Binding an aromatic and acidic site on Immunity protein 53

How does a small helical protein cover aromatic rings that lie among charged and polar groups? Rings generally suit nonpolar partners, while their polar neighbors need water or hydrogen bonds to replace it. This is the problem posed by a largely helical site on the target, Immunity protein 53 of a polymorphic toxin system from Flavobacteriaceae. All structures and outcomes here are computed predictions, untested by experiment.

Target sequence: MEPLDYNGFLKTLAEENPSEKWPASIQSLWFDAQGNWEASHNIAQDIHDNTGSWIHAYLHRKEGDDWNAGYWYGKAGRPFPKISLGEEFKQLVLFVLETDFPKQ

Starting minibinder, 89 residues: GVEELERVLDALIEALRQAGDDEELAIIILRALGGVIEELLREAAAAGGARRHEIERRIRKHRSRVLVTADKYRRNPEVFAIMEEHFLK

The two are predicted to dock like this:
């Protein structure tokens, strides 16, 4: 199943695993949505650009480590967010679906 | 074991809290804390399975405690380098 939009991404959560063909950013967010923080973090820490840094920051904010999160938001070139974690997750998924998936 | 390493880590965090303006002492303590974190990571890898995840979760909390305690030294470049090497993960 291809995650073409946010609702499509949510439908992929019915699968047992993310597709290995997906960008690492989408795979990371998939594991986070499944509640597997460790798998999500392990993938994100190996994405060495501002997208990886943003996911990395979000994961530390989610666990309540604001010092570490602030460092990684800085690496991502973003301010510390004022929106909820759920809203940020949705923004992350929308961002990576737009930027990291090939256009048709 | 893990519990003994955590007792050592707790003692070092308290020593760091007590270091005050002695940045050279704080650096020594922070390097020792980094070593304890690395030993805990080895314990997690050796345990495997659910035990590994439990230890890794505890390591994340320990890292956070160290970052908060060390915050007053963050402008010292050697302190920040140690933070990046062992704690900003």
């Amino acid at each position: 199943m291809e995650p073409l939009d946010y609702n499509g991404f949510l439908k992929t959560l019915a699968e047992e695993n993310p597709s290995e063909k997906w960008p690492a950013s989408i795979q990371s967010l998939w594991f986070d949505a499944q509640g597997n923080w460790e798998a999500s973090h392990n993938i994100a820490q190996d994405i060495h650009d501002n997208t990886g840094s943003w996911i990395h920051a979000y994961l530390h904010r989610k666990e309540g480590d604001d010092w570490n999160a602030g460092y990684w938001y800085g690496k991502a070139g973003r301010p510390f967010p004022k929106i909820s974690l759920g809203e940020e997750f949705k923004q992350l998924v929308l961002f990576v679906l737009e930027t990291d998936f090939p256009k048709q | 074991g893990v519990e003994e390493l955590e007792r050592v880590l707790d003692a070092l965090i308290e020593a760091l809290r007590q270091a005050g303006d002695d940045e050279e002492l704080a650096i020594i303590i922070l390097r020792a804390l980094g070593g304890v974190i690395e030993e805990l990571l080895r314990e997690a890898a050796a345990a495997g399975g659910a035990r590994r995840h439990e230890i890794e979760r505890r390591i994340r909390k320990h890292r956070s405690r160290v970052l908060v305690t060390a915050d007053k030294y963050r402008r010292n470049p050697e302190v920040f380098a140690i933070m990046e090497e062992h704690f900003l993960k």

Each round makes one or more swaps in the current lead, initially the starting design, and compares the variant with it. Target residues are always identified as such; all others belong to the binder.

Round 1. In helix 4, Glu84 hydrogen-bonds to target Tyr71, and Phe87 grazes target Asn68. What follows from Glu84→Arg with Phe87→Asn?

Prediction: A large loss of binding, and the starting design stays. The variant has no reliable modelled position on the target. Reversing the charge at 84 may break the bond to the tyrosine, and removing the ring at 87 may unsettle the helix, but the effects cannot be separated.

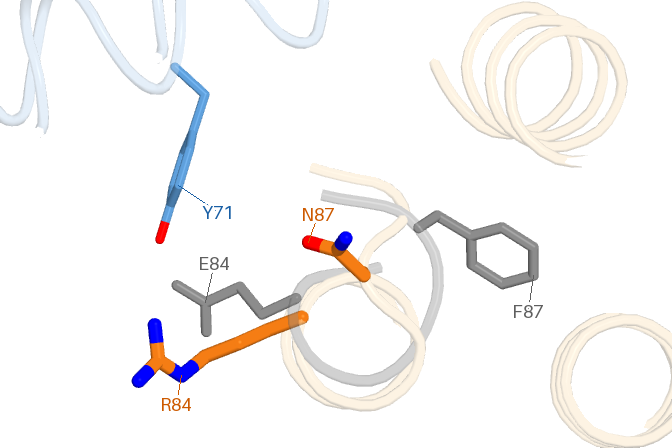
Glu84→Arg and Phe87→Asn laid onto the earlier pose near target Tyr71, with old side chains gray, new ones orange and target residues blue. Here and below, any dashes link polar atoms that lie close in one sampled model; the text follows the consensus of the predictions, so the two can differ.

Round 2. Ala47 in helix 2 has no lasting target contact, while the terminal loop residue Lys89 hydrogen-bonds through backbone to target His60 and Asn68. How do Ala47→Glu and Lys89→Arg fare?

Prediction: The pair is predicted to be tolerated, without benefit, and is not kept. Glu47 stays out of the interface, and Arg89 makes backbone hydrogen bonds with target His41 and His60. Such bonds plausibly depend little on which long, basic side chain is present.

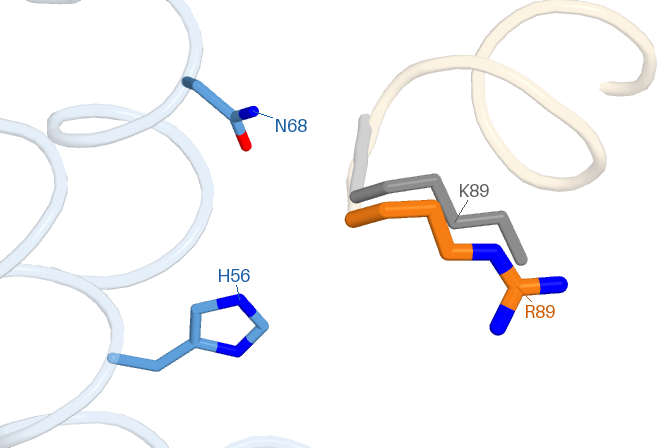
Lys89→Arg with target His56 and Asn68.

Round 3. Glu56 in helix 3 just reaches target Glu38. What does Glu56→Tyr do?

Prediction: Computed affinity is about the same, so the current lead stands. Tyr56 rests against target Glu38, and Lys89 adds a backbone hydrogen bond to target His41. Extra contacts evidently need not bring a predicted gain.

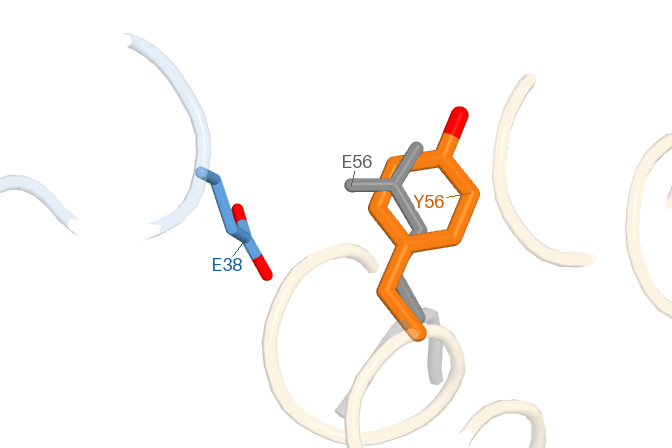
Glu56→Tyr beside target Glu38.

Round 4. Leu88, in the terminal loop, nestles against target Trp67, Asn68 and Tyr71. What is the effect of Leu88→Lys?

Prediction: The swap is strongly disfavored by the calculation and is dropped. No dependable bound arrangement emerges. This lone swap isolates position 88, where lysine probably brings a charge into an aromatic patch better served by a branched hydrocarbon.

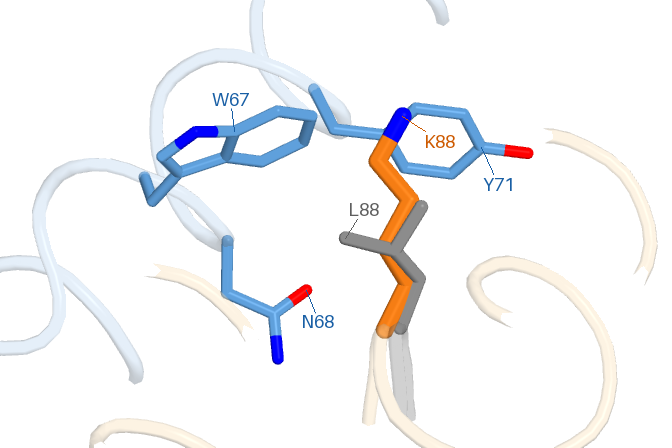
Leu88→Lys laid onto the earlier pose, with target Trp67, Asn68 and Tyr71.

Round 5. Arg74, in the loop after helix 3, brushes target Trp67, and Lys89 has its backbone bonds to target His60 and Asn68. What comes of Arg74→Lys with Lys89→Leu?

Prediction: Modelled binding is essentially unchanged, and neither swap is carried forward. Lys74 touches the tryptophan just as lightly, and Leu89 keeps the same backbone bonds, which suggests that they need no positive charge at 89.

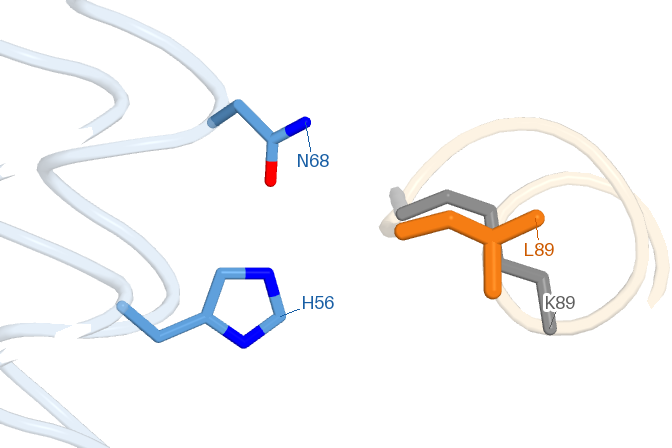
Lys89→Leu with target His56 and Asn68.

Round 6. Arg60 in helix 3 lies against target Trp37 and forms salt bridges with target Glu38 and Glu63. How does Arg60→Gln fare alongside Lys89→Asn at the backbone-bonded terminus?

Prediction: The pair is predicted to diminish binding and is set aside. The variant cannot be placed with confidence. Neutral glutamine cannot form arginine's salt bridges, a plausible cost, although Asn89 may also contribute.

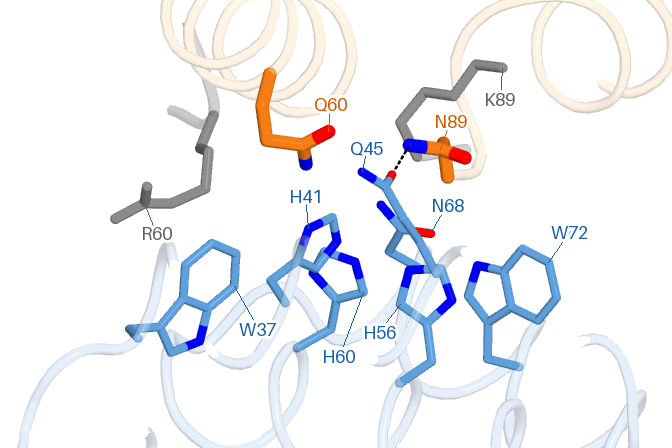
Arg60→Gln and Lys89→Asn among target residues including Trp37, His41, His60 and Asn68.

Round 7. The current lead still has Glu56 in marginal contact with target Glu38. What does Glu56→Asn do?

Prediction: Computed affinity is higher, and this variant becomes the current lead. Asn56 packs against target Glu38 and hydrogen-bonds to it. His53 also gains a hydrogen bond to that glutamate, while Arg60 gives up its salt bridge there. Relief of charge repulsion is unlikely to be the whole explanation, since tyrosine also removes the charge. The short amide probably puts a hydrogen-bond donor at a suitable distance.

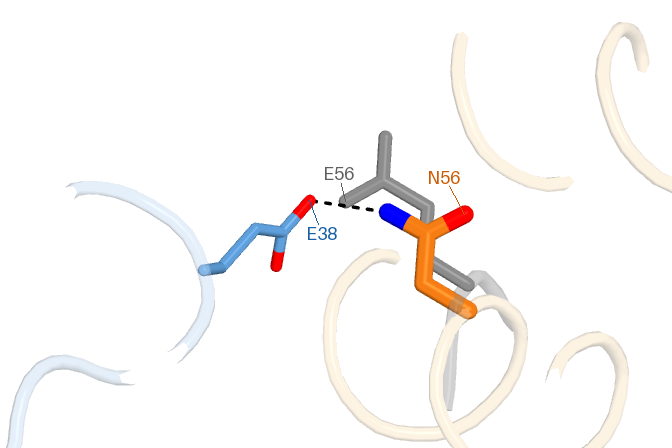
Glu56→Asn beside target Glu38.

Round 8. Glu84 hydrogen-bonds to target Tyr71, and Lys89 bonds through backbone to target His60 and Asn68. What follows from Glu84→Asp with Lys89→Met?

Prediction: The calculation heavily disfavors the pair, which is discarded. It yields no trustworthy pose. Aspartate keeps the charge but is one methylene shorter, so it may fail to reach the tyrosine. The tolerance for leucine at 89 points toward Asp84 as the cause without proving it.

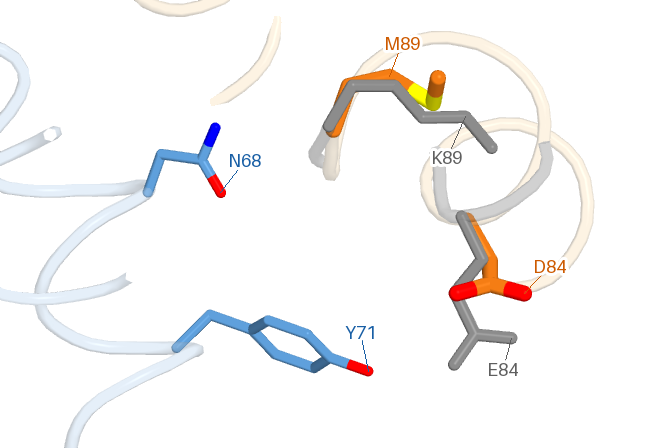
Glu84→Asp and Lys89→Met with target Asn68 and Tyr71.

Round 9. His53 in helix 3 hydrogen-bonds to target Glu38, and Met83 in helix 4 leans on target Trp67. How do His53→Ser and Met83→Leu fare?

Prediction: There is no clear predicted gain or loss, and the current lead is retained. Both new side chains only skim their partners, while Glu84 now packs against target Tyr71. Either the weakened contacts matter little or the added packing offsets them.

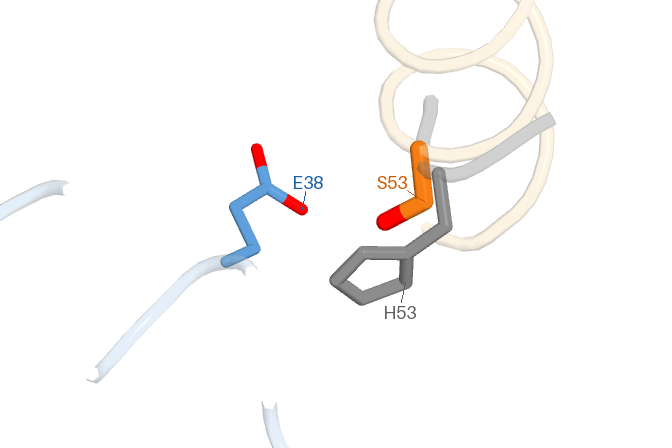
His53→Ser beside target Glu38.

Round 10. His86 in helix 4 makes no persistent target contact, and Lys89 is backbone-bonded to target His60 and Asn68. What comes of His86→Tyr with Lys89→Thr?

Prediction: Modelled affinity is lower, so both swaps are left behind. Tyr86 finds no steady partner, and the backbone bonds at 89 move to target His41 and His56. Threonine branches close to the backbone and may redirect the terminus, though an effect of Tyr86 within the binder is also possible.

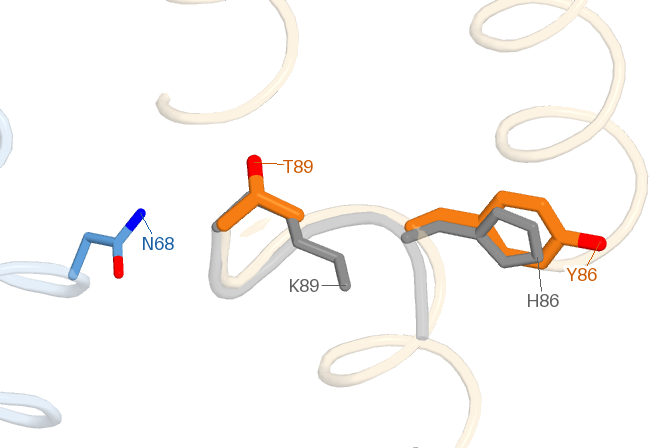
His86→Tyr and Lys89→Thr with target Asn68.

Round 11. Asp71 in helix 3 hydrogen-bonds to target Trp67, and both it and Met83 pack against that residue. What is the effect of Asp71→Phe with Met83→Lys?

Prediction: The combination is predicted to be damaging and is not adopted. The binder takes a different pose, with Phe71 against target Glu16 and Gln34 and Lys83 grazing that glutamine. Removing a hydrogen-bond acceptor and putting a charge beside the tryptophan may together make the original site less attractive.

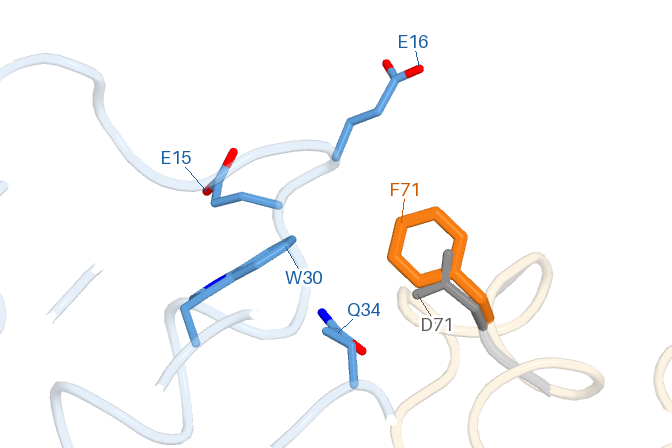
Asp71→Phe with the old binder laid onto the new pose, near target Glu15, Glu16, Trp30 and Gln34.

Round 12. In the current lead, Phe87 has a backbone hydrogen bond to target Asn68, and Leu88 sits against target Trp67, Asn68 and Tyr71. How do Phe87→Thr and Leu88→Phe fare?

Prediction: Computed affinity falls sharply, and the current lead holds. No convincing complex forms in the model. A rigid ring may not fit where leucine does. However, this round and round 1 both remove Phe87, so its loss could matter as well.

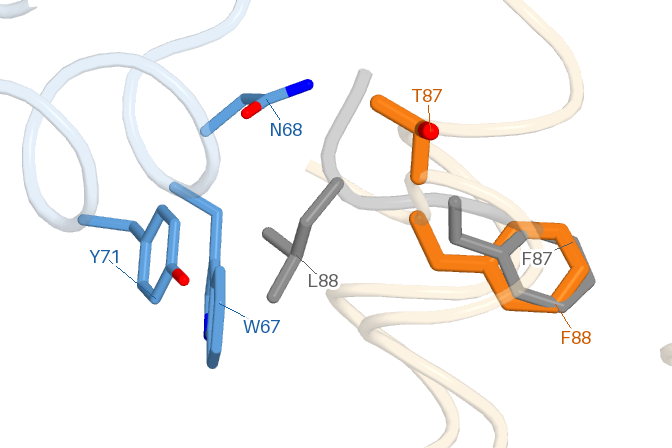
Phe87→Thr and Leu88→Phe laid onto the earlier pose, with target Trp67, Asn68 and Tyr71.

Round 13. In helix 4, Phe80 packs against target Tyr71 and Met83 against target Trp67. What follows from Phe80→Met with Met83→Leu?

Prediction: The pair is predicted to boost binding, and both swaps join Asn56 in the current lead. Met80 contacts target Trp67 as well as target Tyr71, Leu83 only brushes the tryptophan, and Glu84 adds packing against the tyrosine. Flexible methionine may span the rings more easily than phenylalanine. Leu83 brings no net gain with Ser53 in round 9, which hints at a role for Met80, but neither swap is tested alone.

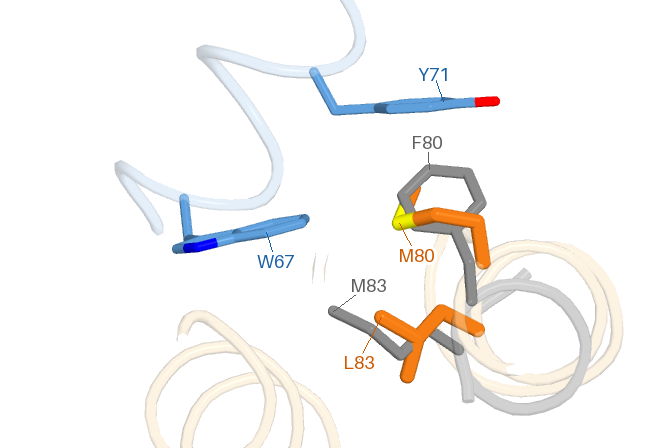
Phe80→Met and Met83→Leu with target Trp67 and Tyr71.

Round 14. Arg60 rests on target Trp37 and pairs with target Glu63, while Leu67, also in helix 3, packs against target Trp67 and Asn68. What comes of Arg60→Lys with Leu67→Trp?

Prediction: A large predicted loss rules the pair out. The bound geometry is too uncertain to assign contacts. A bulky indole may crowd the space leucine fills, and lysine, though still positive, lacks arginine's flat guanidinium group. Either could be responsible.

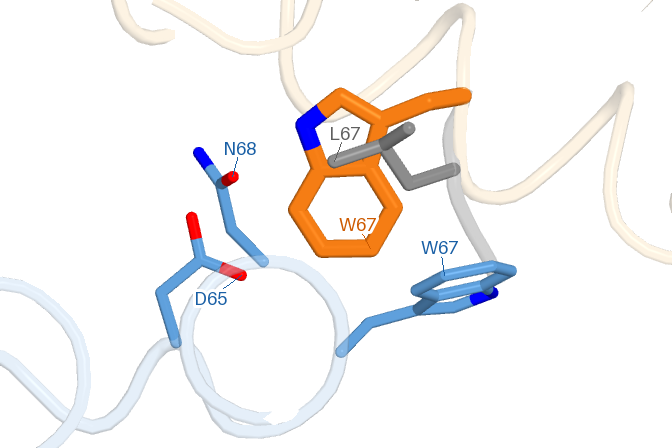
Leu67→Trp with target Asp65, Trp67 and Asn68.

Round 15. Leu67 lies against target Trp67 and Asn68, and Met80 spans target Trp67 and Tyr71. How do Leu67→Asn and Met80→His fare?

Prediction: Expected affinity is far lower, and the current lead is unchanged. Asn67 hydrogen-bonds to target Asp65, and His80 retains only the tyrosine contact. Target Trp67 gains packing from Arg74 but also loses Leu88 and its hydrogen bond with Asp71. The new contacts apparently cannot repay the loss of nonpolar cover around the tryptophan.

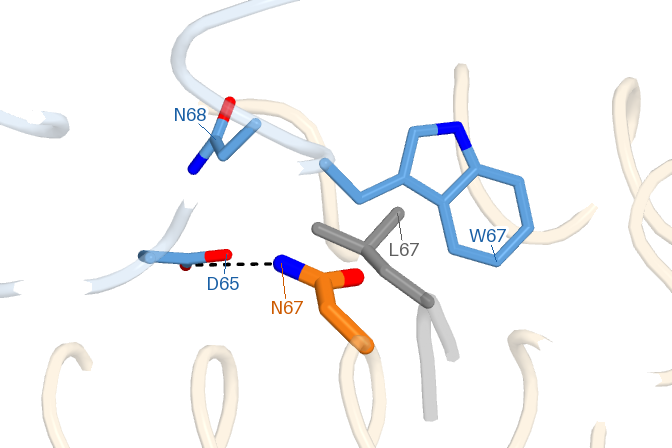
Leu67→Asn with target Asp65, Trp67 and Asn68.

Round 16. In the current lead, Ser64 in helix 3 hydrogen-bonds to Asp65 in a target loop, and Arg74 has no stable target contact. What is the effect of Ser64→Ala with Arg74→Lys?

Prediction: The pair is favored by the calculation and is kept. Ala64 packs against target Asp65, Lys74 settles on target Trp67, and Phe87 gains a backbone hydrogen bond to target Asn68. Alanine's preference for helices may outweigh the lost serine bond. Lys74 gives no gain in round 5, but its surroundings differ here, so the credit stays with the pair.

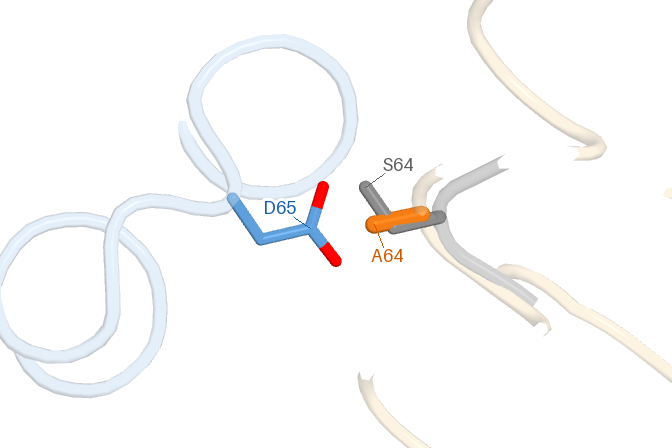
Ser64→Ala beside target Asp65.

The best design overall is that of round 16, carrying Glu56→Asn, Ser64→Ala, Arg74→Lys, Phe80→Met and Met83→Leu. Its predicted affinity is far higher than that of the start, and its interface is modelled with confidence.

Final sequence: GVEELERVLDALIEALRQAGDDEELAIIILRALGGVIEELLREAAAAGGARRHEINRRIRKHRARVLVTADKYKRNPEVMAILEEHFLK

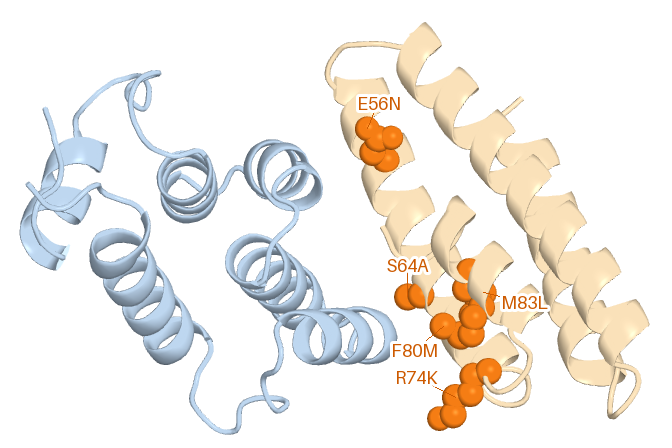
The whole final complex, with the target pale blue, the binder pale orange and side chains that differ from the start as orange spheres.

The predictions favor a binder that surrounds target Trp67 and Tyr71 with medium-sized nonpolar side chains: Leu67, Met80 and Leu88. At the edges, they favor Asp71 and the longer Glu84 as hydrogen-bond partners for those rings, with Lys74 alongside the tryptophan. Along helix 3, they favor a short neutral donor at 56 for target Glu38, arginine at 60 for target Trp37 and Glu63, and a small alanine at 64 against target Asp65. Positions 87 and 89 contribute backbone hydrogen bonds, and 89 accepts arginine or leucine in the pairs tried.

The clearest thing to avoid, by these predictions, is lysine in place of Leu88. Paired swaps give less specific warnings against bulky or polar replacements at 67, a ring at 88, shortening or reversing the acid at 84, and giving up Arg60, Asp71 or Phe87.